Antibody Fv design against the RNA-binding protein KhpA

The target is KhpA from Candidatus Chisholmbacteria: MKPLLEHLLKSIADHPDAVTVSEQQDSTGTVVLNASVHPEDMGRVIGKQGRIINAIRTLVKVKALKAGQRVLINLNEPQKSPTESSQDSPPEPPQPPTPNPDHPPKS

The starting Fv, numbered sequentially along each chain, is: VH: EVQLQQSGAELVKPGSSVKISCKTSGDDDDEYYFNWVKQSHGKSLEWIGNILPFDGKTRYNQKFKGKATLTVDKSSSTAYIQLNSLTSEDSAVYYCARSLGISINGGFFFNLYWGQGTTLTVSS VL: DIVMTQSPASLSASVGDTVTITCRASEFIGYGFTWYQQKQGGSPQLLVYARYYLDDAVPSRFSGSGSGTQFSLKINRLQPEDFGTYYCQHSYKSPPAFGGGTKLEIK

Predicted complex (target, then binder):
């Protein structure tokens, strides 16, 4: 299930190297997949009215059913590395093709 | 196509309880959260809480703990909010909305689909 | 809790004008920033998600911008159907919170 989700996300993303999927299994045997994509790919992966993410989830759930497993799929907020935590620059007008993600404030 | 149909308007007495329903029709998915939102007298919107049908887990705005109870019936794709000990301050329009579960540590949600709203009037 | 401060509270404009509505968060928020439109007598409807992405059927004359704690919604060539109230929302932390709304009145 994780390899299929990774493949689908990487195939759609403009930044496939930023795609990560982590897998956990809870005490009930449910597989929890946590996916993250580059911020610039969030809209593409979700799609209008969620159509793209719903299609991806449907395909992965079919594979889970074949394996006799129940799966929960999350699309997480993009994680920021500590080296990207700068936020002191004023917001600039976004350049349409490549706005960078914001940086959380250091506390 | 996803549609959310809420139960009809309610007129109730102070001190009573009410249960509002929100039924999903169309392409339902138990991994979408049901969110409940209060709108008082054309004022700002307040998030009450959510429930994930997949596992039944709930999250509440602390302001509404003890006031609201969220449940879901997965077999009918219907979510419920029960409001207890009603006062005139509970008079509002209540919306359900569906969002993707996009979060590790909190509510990263886009409310993709909204119900039509349910007007609750608590008259003294 | 994160407080969303939206301005102006109301705005009158003519058809054809360009208007800008702003929203300020009391602390840093990530990509969980959304604009909703509520027309008279209707429910809130998704307008812009993940800061910049227009929902299905939203005209390109709408644009979202901003990062960190300051965000804007711009409406070019204002049309009669743009009348209504606009709400910003963060969903970065629990509880999610909405701005106080901006009522856009068409002259």
């Amino acid at each position: 299930m994780k390899p299929l989700l990774e493949h689908l996300l990487k195939s759609i993303a403009d930044h496939p190297d930023a795609v990560t999927v982590s897998e956990q299994q809870d005490s009930t045997g449910t597989v929890v997949l946590n996916a993250s994509v580059h911020p610039e790919d969030m809209g593409r992966v979700i799609g209008k009215q969620g159509r793209i993410i719903n299609a991806i989830r449907t395909l992965v759930k079919v594979k889970a059913l074949k394996a006799g497993q129940r799966v929960l799929i999350n699309l997480n907020e993009p994680q920021k590395s500590p080296t990207e935590s700068s936020q002191d620059s004023p917001p600039e007008p976004p350049q349409p093709p490549t706005p960078n993600p914001d940086h959380p404030p250091k506390s | 196509e996803v549609q959310l149909q809420q139960s009809g308007a309610e007129l109730v007495k102070p001190g009573s309880s009410v249960k509002i329903s929100c039924k999903t029709s169309g392409d339902d998915d138990d991994e979408y959260y049901f969110n409940w939102v209060k709108q008082s007298h054309g004022k700002s919107l307040e998030w009450i809480g959510n429930i994930l049908p997949f596992d039944g887990k709930t999250r509440y705005n602390q302001k509404f703990k003890g006031k609201a109870t969220l449940t879901v019936d997965k077999s009918s794709s219907t979510a419920y909010i029960q409001l207890n000990s009603l006062t005139s301050e509970d008079s509002a329009v209540y919306y359900c909305a569906r969002s993707l579960g996009i979060s590790i540590n909190g509510g990263f949600f886009f409310n993709l689909y909204w119900g039509q709203g349910t007007t609750l009037t608590v008259s003294s | 809790d994160i407080v969303m401060t939206q301005s102006p509270a109301s705005l009158s404009a003519s058809v054809g004008d360009t208007v800008t509505i702003t929203c300020r968060a009391s602390e840093f928020i990530g990509y969980g920033f959304t604009w909703y439109q509520q027309k008279q007598g209707g429910s809130p409807q998704l307008l812009v998600y993940a800061r910049y992405y227009l929902d299905d059927a939203v005209p390109s004359r709408f644009s979202g911008s901003g990062s960190g704690t300051q965000f804007s919604l711009k409406i070019n060539r204002l049309q009669p159907e743009d009348f209504g109230t606009y709400y910003c929302q963060h969903s970065y932390k629990s509880p999610p919170a909405f701005g106080g709304g901006t009522k856009l009145e068409i002259k």

All structures and binding effects described here are predicted by computation, and none has been measured.

Trial 1 makes VH Phe54His + VH Leu100Trp + VL Gly30Asp. Phe54 in CDR-H2 lies against target Thr30 and Arg70 to Leu72, Leu100 in CDR-H3 touches target Ile53, and Gly30 in CDR-L1 grazes target Glu77. The variant comes out far behind the starting design in the prediction. Its placement is too uncertain to read contacts from, and no single substitution can be blamed.

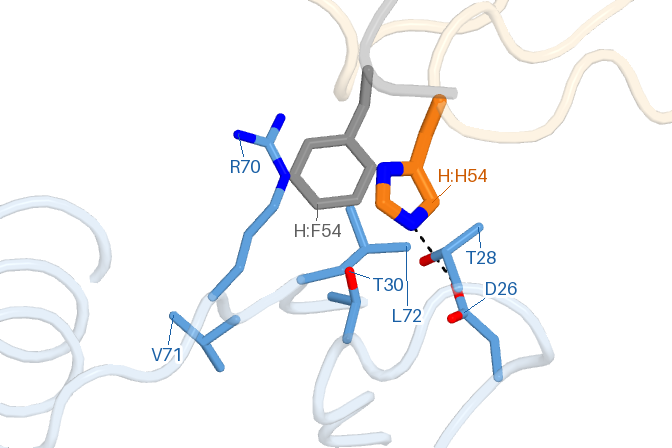
VH Phe54His near target Thr30, Arg70 and Leu72, with the old side chain gray, the new one orange and target residues blue. Only one of the repeated predictions is pictured each time, with dashes for its possible hydrogen bonds; some don't hold up in repeat predictions, and the text doesn't count them.

Trial 2 makes VH Leu52Arg, at a CDR-H2 position that just reaches target Leu72. Predicted affinity increases, and this becomes the reference. Arginine also only brushes Leu72, but the Fv shifts: the VH Gly101 backbone bonds to target Arg57 and VH Ser103 meets Asn74, while VH Tyr32 loses its bond to Asn54. The benefit is probably indirect, through better seating of CDR-H3.

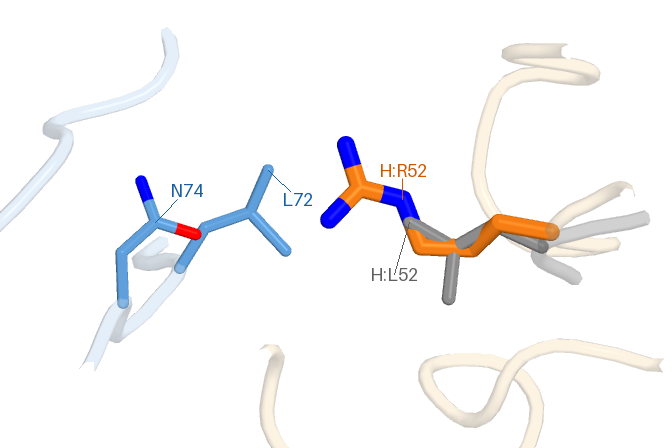
VH Leu52Arg with target Leu72 and Asn74.

Trial 3 makes VH Ile102Phe in CDR-H3, where isoleucine rests against target Ile53, Arg57 and Ile73. The design falls behind the reference in the prediction. The ring trades Arg57 for Leu75, and VH Glu31 and Phe54 both leave target Leu72. Accommodating the larger side chain may cost packing elsewhere.

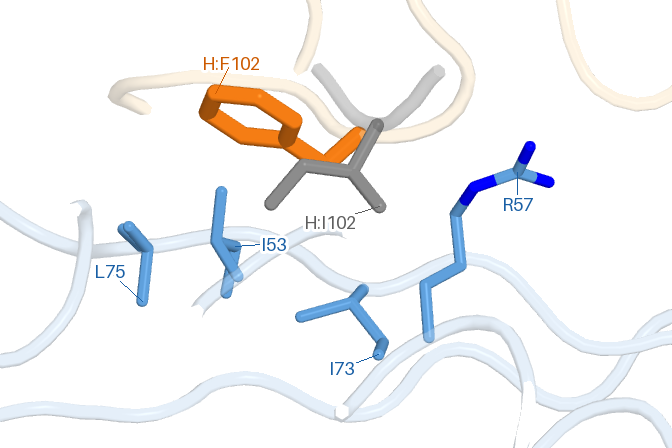
VH Ile102Phe with target Ile53, Arg57, Ile73 and Leu75.

Trial 4 makes VH Asn105Arg + VL Gly32Arg + VL Ala50Thr. Asn105 in CDR-H3 hydrogen-bonds to the backbone of target Leu75 and Glu77, the Gly32 backbone bonds to Glu77, and Ala50 skims target Gly43. Predicted affinity decreases. VL Arg32 forms a salt bridge with Glu77, but VH Arg105 merely leans on Asn76 and VL Thr50 makes no lasting contact. The new charge pair apparently cannot replace the lost hydrogen bonds.

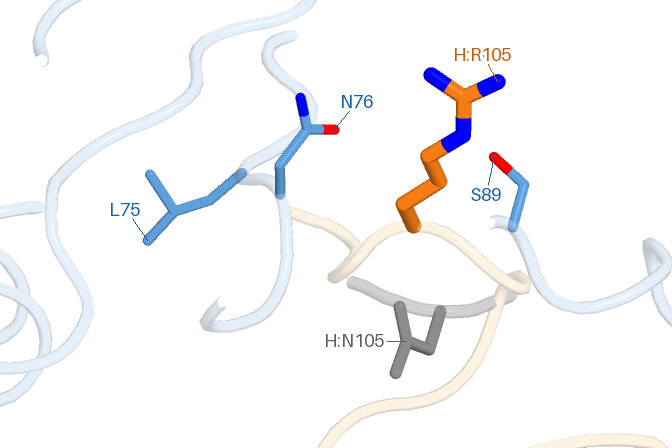
VH Asn105Arg with target Leu75 and Asn76, the old binder overlaid on the new pose.

Trial 5 makes VH Ile102Phe + VH Phe109Asn + VL Pro96Gly. Ile102 touches target Ile53, Arg57 and Ile73, Phe109 touches Ile46, and Pro96 in CDR-L3 has no stable contact. The combination comes out ahead in the prediction, and all three substitutions enter the reference. Phe102 now covers the hydrophobic Ile46, Ile53 and Leu75, while Asn109 and Gly96 stay off the target. VH Asn105 and Gly106 gain backbone bonds to target Asn74. Since Phe102 alone was unfavorable, context matters; removing the ring at VH 109 may free room for it at Ile46.

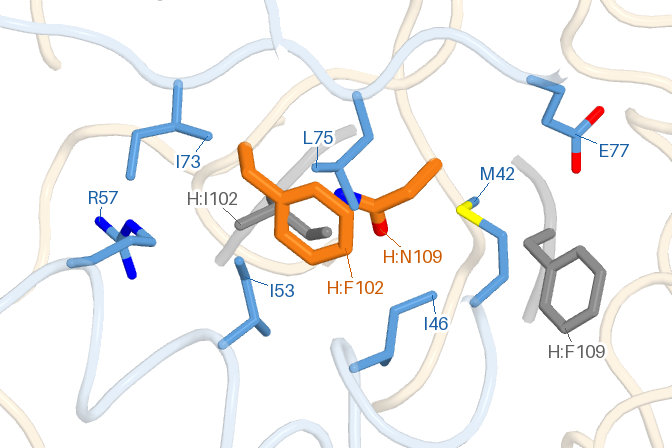
VH Ile102Phe + VH Phe109Asn with target Ile46, Ile53 and Leu75.

Trial 6 makes VH Tyr33Phe + VH Ser103Asn + VH Gly106Thr. Tyr33 has no regular target contact, Ser103 pairs backbone to backbone with target Ile73 and Leu75, and both Ser103 and Gly106 bond to Asn74. Predicted affinity drops. Asn103 only grazes the target, Phe33 and Thr106 hold no contact, and VH Asn105 loses two bonds. Disrupted pairing between CDR-H3 and the target strand is the likely cost.

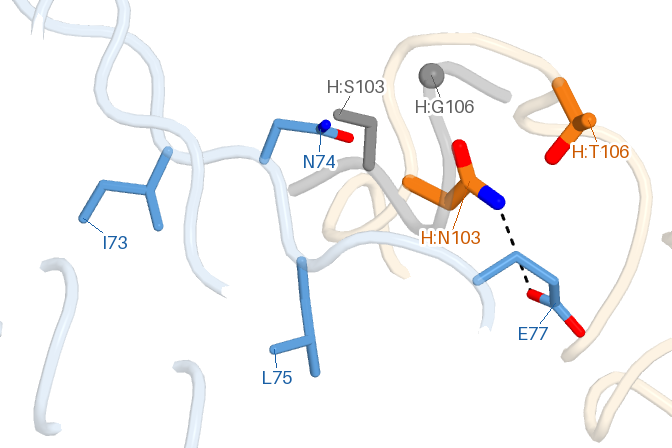
VH Ser103Asn + VH Gly106Thr with target Ile73, Asn74 and Leu75.

Trial 7 makes VH Gly106Gln alone, where the glycine backbone bonds to target Asn74. The prediction puts it behind the reference. That bond survives, but the Fv moves, and VL Tyr52 leaves target Pro39 and Met42 as other VL bonds form. The contacts give no clear cause, though the loop may favor the flexibility of glycine.

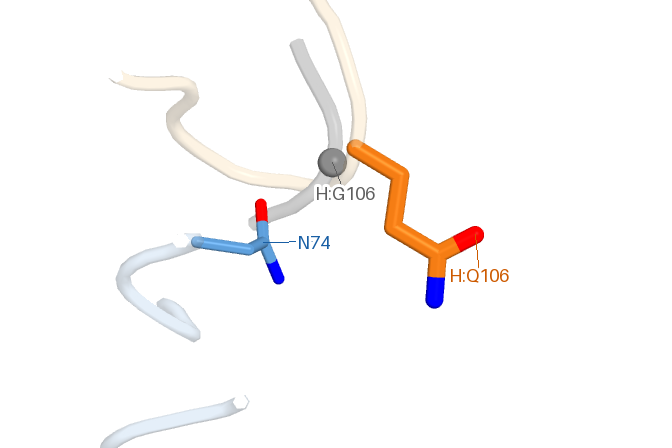
VH Gly106Gln with target Asn74.

Trial 8 makes VL Gly30Pro, at a position without persistent target contact. Predicted affinity decreases sharply. Proline reaches target Gln79, while VH Phe110 loses Ile46 and VH Glu31 loses its packing against Lys61. Proline may constrain CDR-L1 unfavorably, although the local contacts do not explain so large a loss.

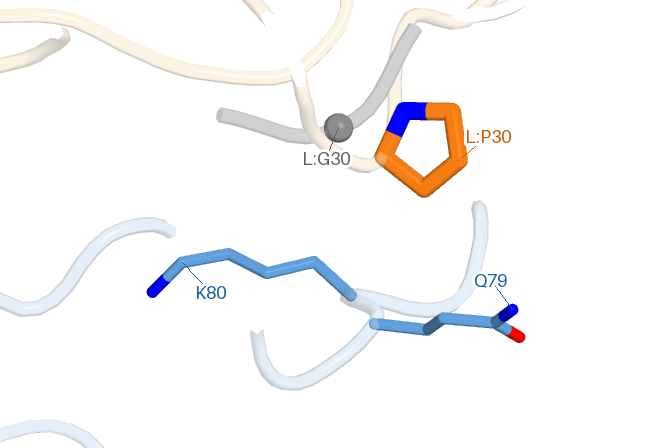
VL Gly30Pro with target Gln79 and Lys80.

Trial 9 makes VH Asp29Trp + VH Leu112Pro + VL Tyr49Phe. Asp29 in CDR-H1 forms a salt bridge with target Arg57, Leu112 touches Gln49, and framework Tyr49 hydrogen-bonds to Glu77. This variant lands far behind in the prediction. Trp29 and Pro112 lose contact, and Phe49, lacking the hydroxyl, lies against Ile46 instead. VH Asp28 picks up Arg57, so the lost salt bridge may be only part of the cost.

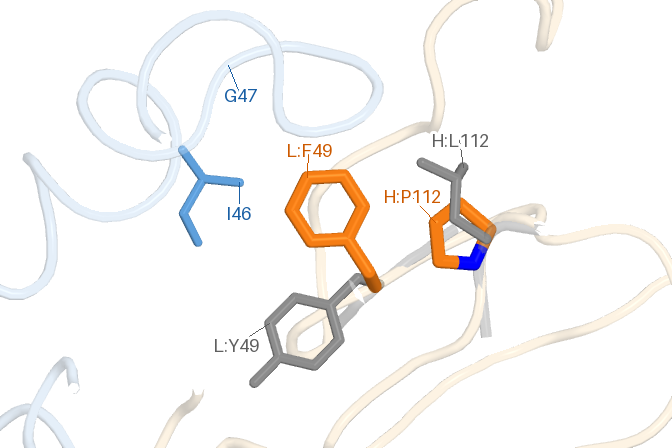
VL Tyr49Phe + VH Leu112Pro with target Ile46 and Gly47, the old binder overlaid on the new pose.

Trial 10 makes VH Asn105Ser. The asparagine bonds to target Asn74, Leu75 and Glu77. A large decrease in predicted affinity follows. Serine keeps the Leu75 and Glu77 bonds and adds another to Glu77, but loses Asn74, and the VL contacts rearrange. Asparagine may hold the loop in a shape that a shorter polar side chain cannot.

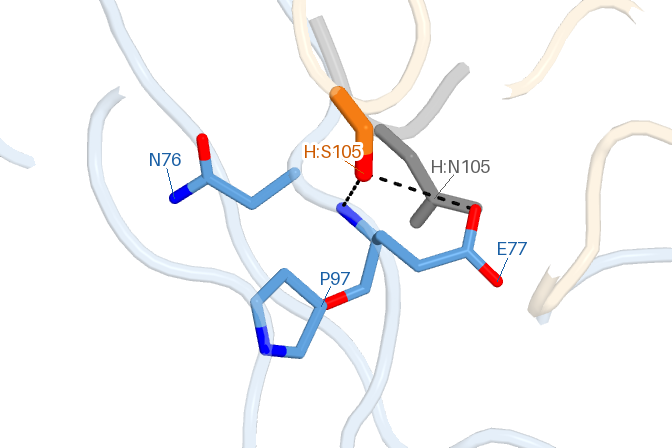
VH Asn105Ser with target Asn76 and Glu77, the old binder overlaid on the new pose.

Trial 11 makes VL Gly30Leu + VL Gly32Leu + VL Arg51Lys. Of these, only Gly32 has a consistent contact, its backbone bond to target Glu77. The design comes out behind in the prediction. Leu30 touches Glu77, but Leu32 loses the bond and Lys51 stays unengaged. CDR-L1 may tolerate bulk poorly here, though the three effects cannot be separated.

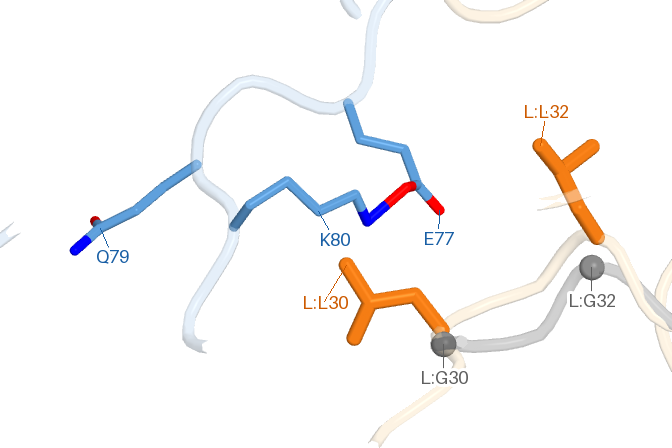
VL Gly30Leu + VL Gly32Leu with target Glu77 and Gln79, the old binder overlaid on the new pose.

Trial 12 makes VH Asn105Glu, again replacing the residue bonded to target Asn74, Leu75 and Glu77. Predicted affinity falls steeply. Glu105 keeps no contact, and VH Ser103 and Gly106 lose their backbone bonds to the strand. Repulsion from Glu77 could contribute, but the serine and arginine results suggest a more general need for asparagine's size and bonding geometry.

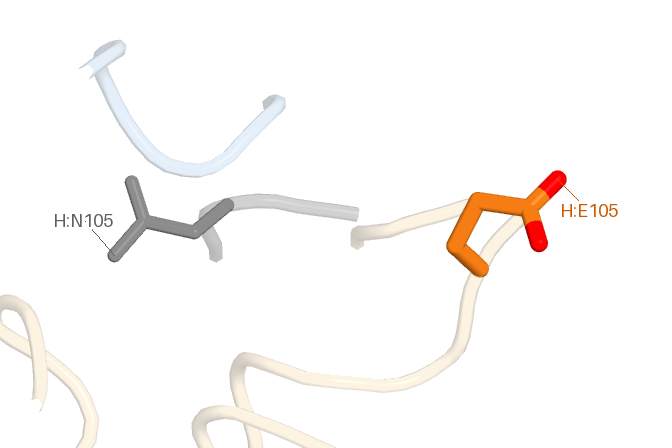
VH Asn105Glu, the old binder overlaid on the new pose, with no target residue near enough to draw.

Trial 13 makes VH Phe102His + VL Tyr49Asp + VL Tyr52Arg. Phe102 covers target Ile46, Ile53 and Leu75, Tyr49 bonds to Glu77, and Tyr52 in CDR-L2 contacts Pro39, Met42 and Gly43. The prediction places this variant far behind. His102 and Arg52 scarcely reach the target, Asp49 disengages, and several CDR-H3 backbone bonds disappear. These more polar replacements probably suit the hydrophobic surface poorly.

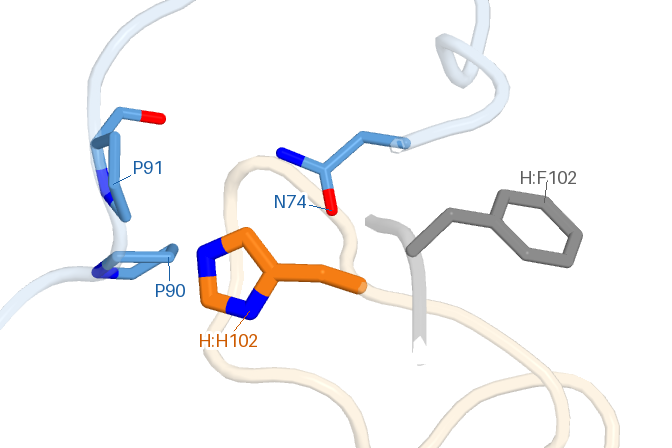
VH Phe102His with target Asn74, Pro90 and Pro91, the old binder overlaid on the new pose.

Trial 14 makes VH Ser103Asn by itself. Serine pairs with the backbone of target Ile73 and Leu75 and bonds to Asn74. Predicted affinity decreases greatly. Asn103 only rests against Asn74, and VH Asn105 and Gly106 also lose their bonds to that residue. As in trial 6, the larger side chain seems to keep the two backbones from pairing.

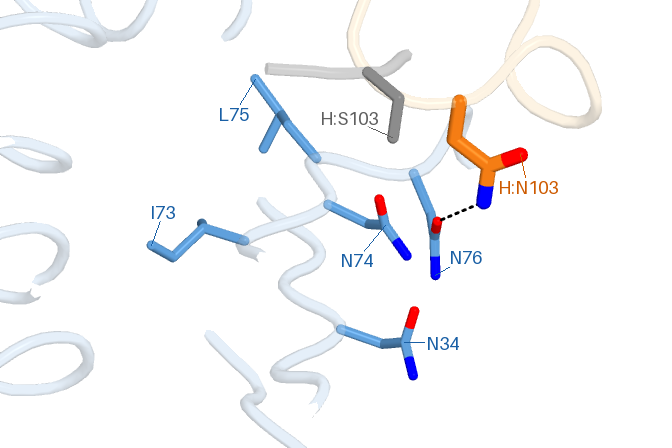
VH Ser103Asn with target Ile73, Asn74 and Leu75.

Trial 15 makes VH Ile104Arg, where isoleucine lies against target Glu77. It trails the reference by a wide margin in the prediction. Arginine bonds to target Asn76 rather than pairing with Glu77, and VH Ser103 loses its bonds to the strand. The new bond appears to come at the expense of the loop's alignment.

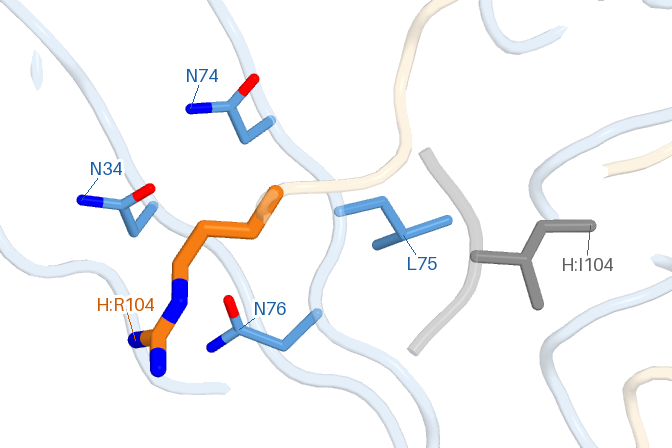
VH Ile104Arg with target Asn74, Leu75 and Asn76, the old binder overlaid on the new pose.

Trial 16 makes VH Asp55Asn + VL Pro95Glu, in CDR-H2 and CDR-L3, where neither original residue holds a target contact. Predicted affinity increases greatly, and both substitutions are kept. The new residues also stay off the target. The Fv resettles, with VL Tyr49 and Tyr53 bonding to the backbone of target Gly47 and Gly43, respectively, while VL Tyr52 loses its bond to Pro39. The effect is presumably indirect and cannot be assigned to either substitution.

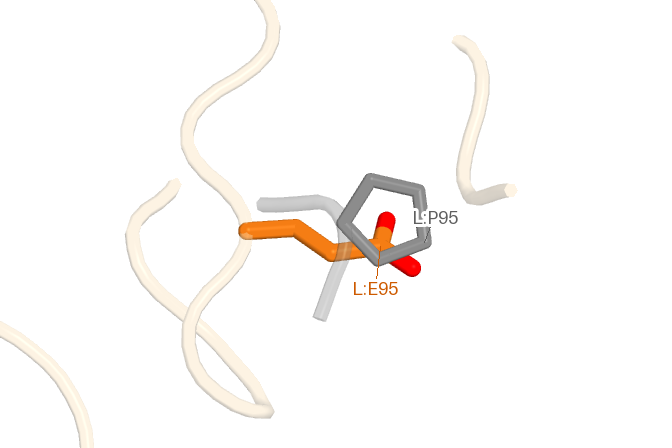
VL Pro95Glu, with no target residue near enough to draw.

The best design combines trials 2, 5 and 16, and comes out far ahead of the start in the prediction, with a confidently modelled interface: VH: EVQLQQSGAELVKPGSSVKISCKTSGDDDDEYYFNWVKQSHGKSLEWIGNIRPFNGKTRYNQKFKGKATLTVDKSSSTAYIQLNSLTSEDSAVYYCARSLGFSINGGFNFNLYWGQGTTLTVSS VL: DIVMTQSPASLSASVGDTVTITCRASEFIGYGFTWYQQKQGGSPQLLVYARYYLDDAVPSRFSGSGSGTQFSLKINRLQPEDFGTYYCQHSYKSEGAFGGGTKLEIK

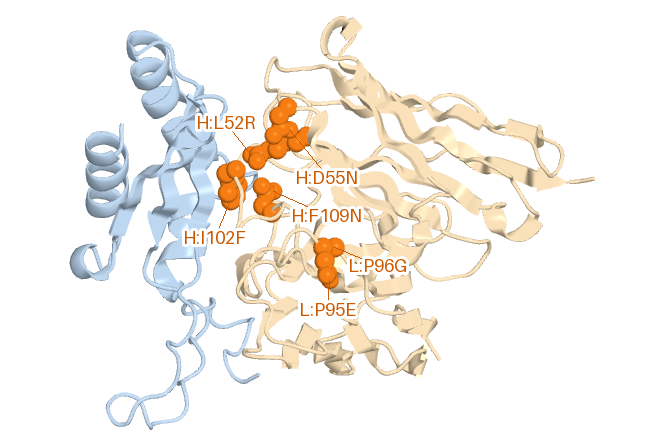
The final complex, with the target pale blue, the binder pale orange and the side chains changed from the start as orange spheres.

Against KhpA, the predictions chiefly favor a CDR-H3 that pairs with the target strand from Ile73 to Leu75. They prefer small serine at VH 103, isoleucine at 104, asparagine at 105 and glycine at 106. Beside this pairing, target Ile46, Ile53 and Leu75 suit a hydrophobic side chain at VH 102, with phenylalanine favored only alongside VH Asn109 and VL Gly96.

Around that core, the best model places acidic VH residues 29 to 31 against target Arg57, Lys61 and Arg70, with VH Phe54 on Leu72 and Phe110 on Ile46. VL Tyr31, Tyr49 and Tyr53 offer rings and hydrogen bonds to the target from Pro39 to Lys48, and VL Arg51 pairs with Glu77. The predictions argue against replacing VL Gly30 or Gly32, putting polar residues on the hydrophobic patch, or trading the strand's backbone bonds for an isolated side-chain contact. Positions with little direct contact remain worth varying, since every predicted gain includes one.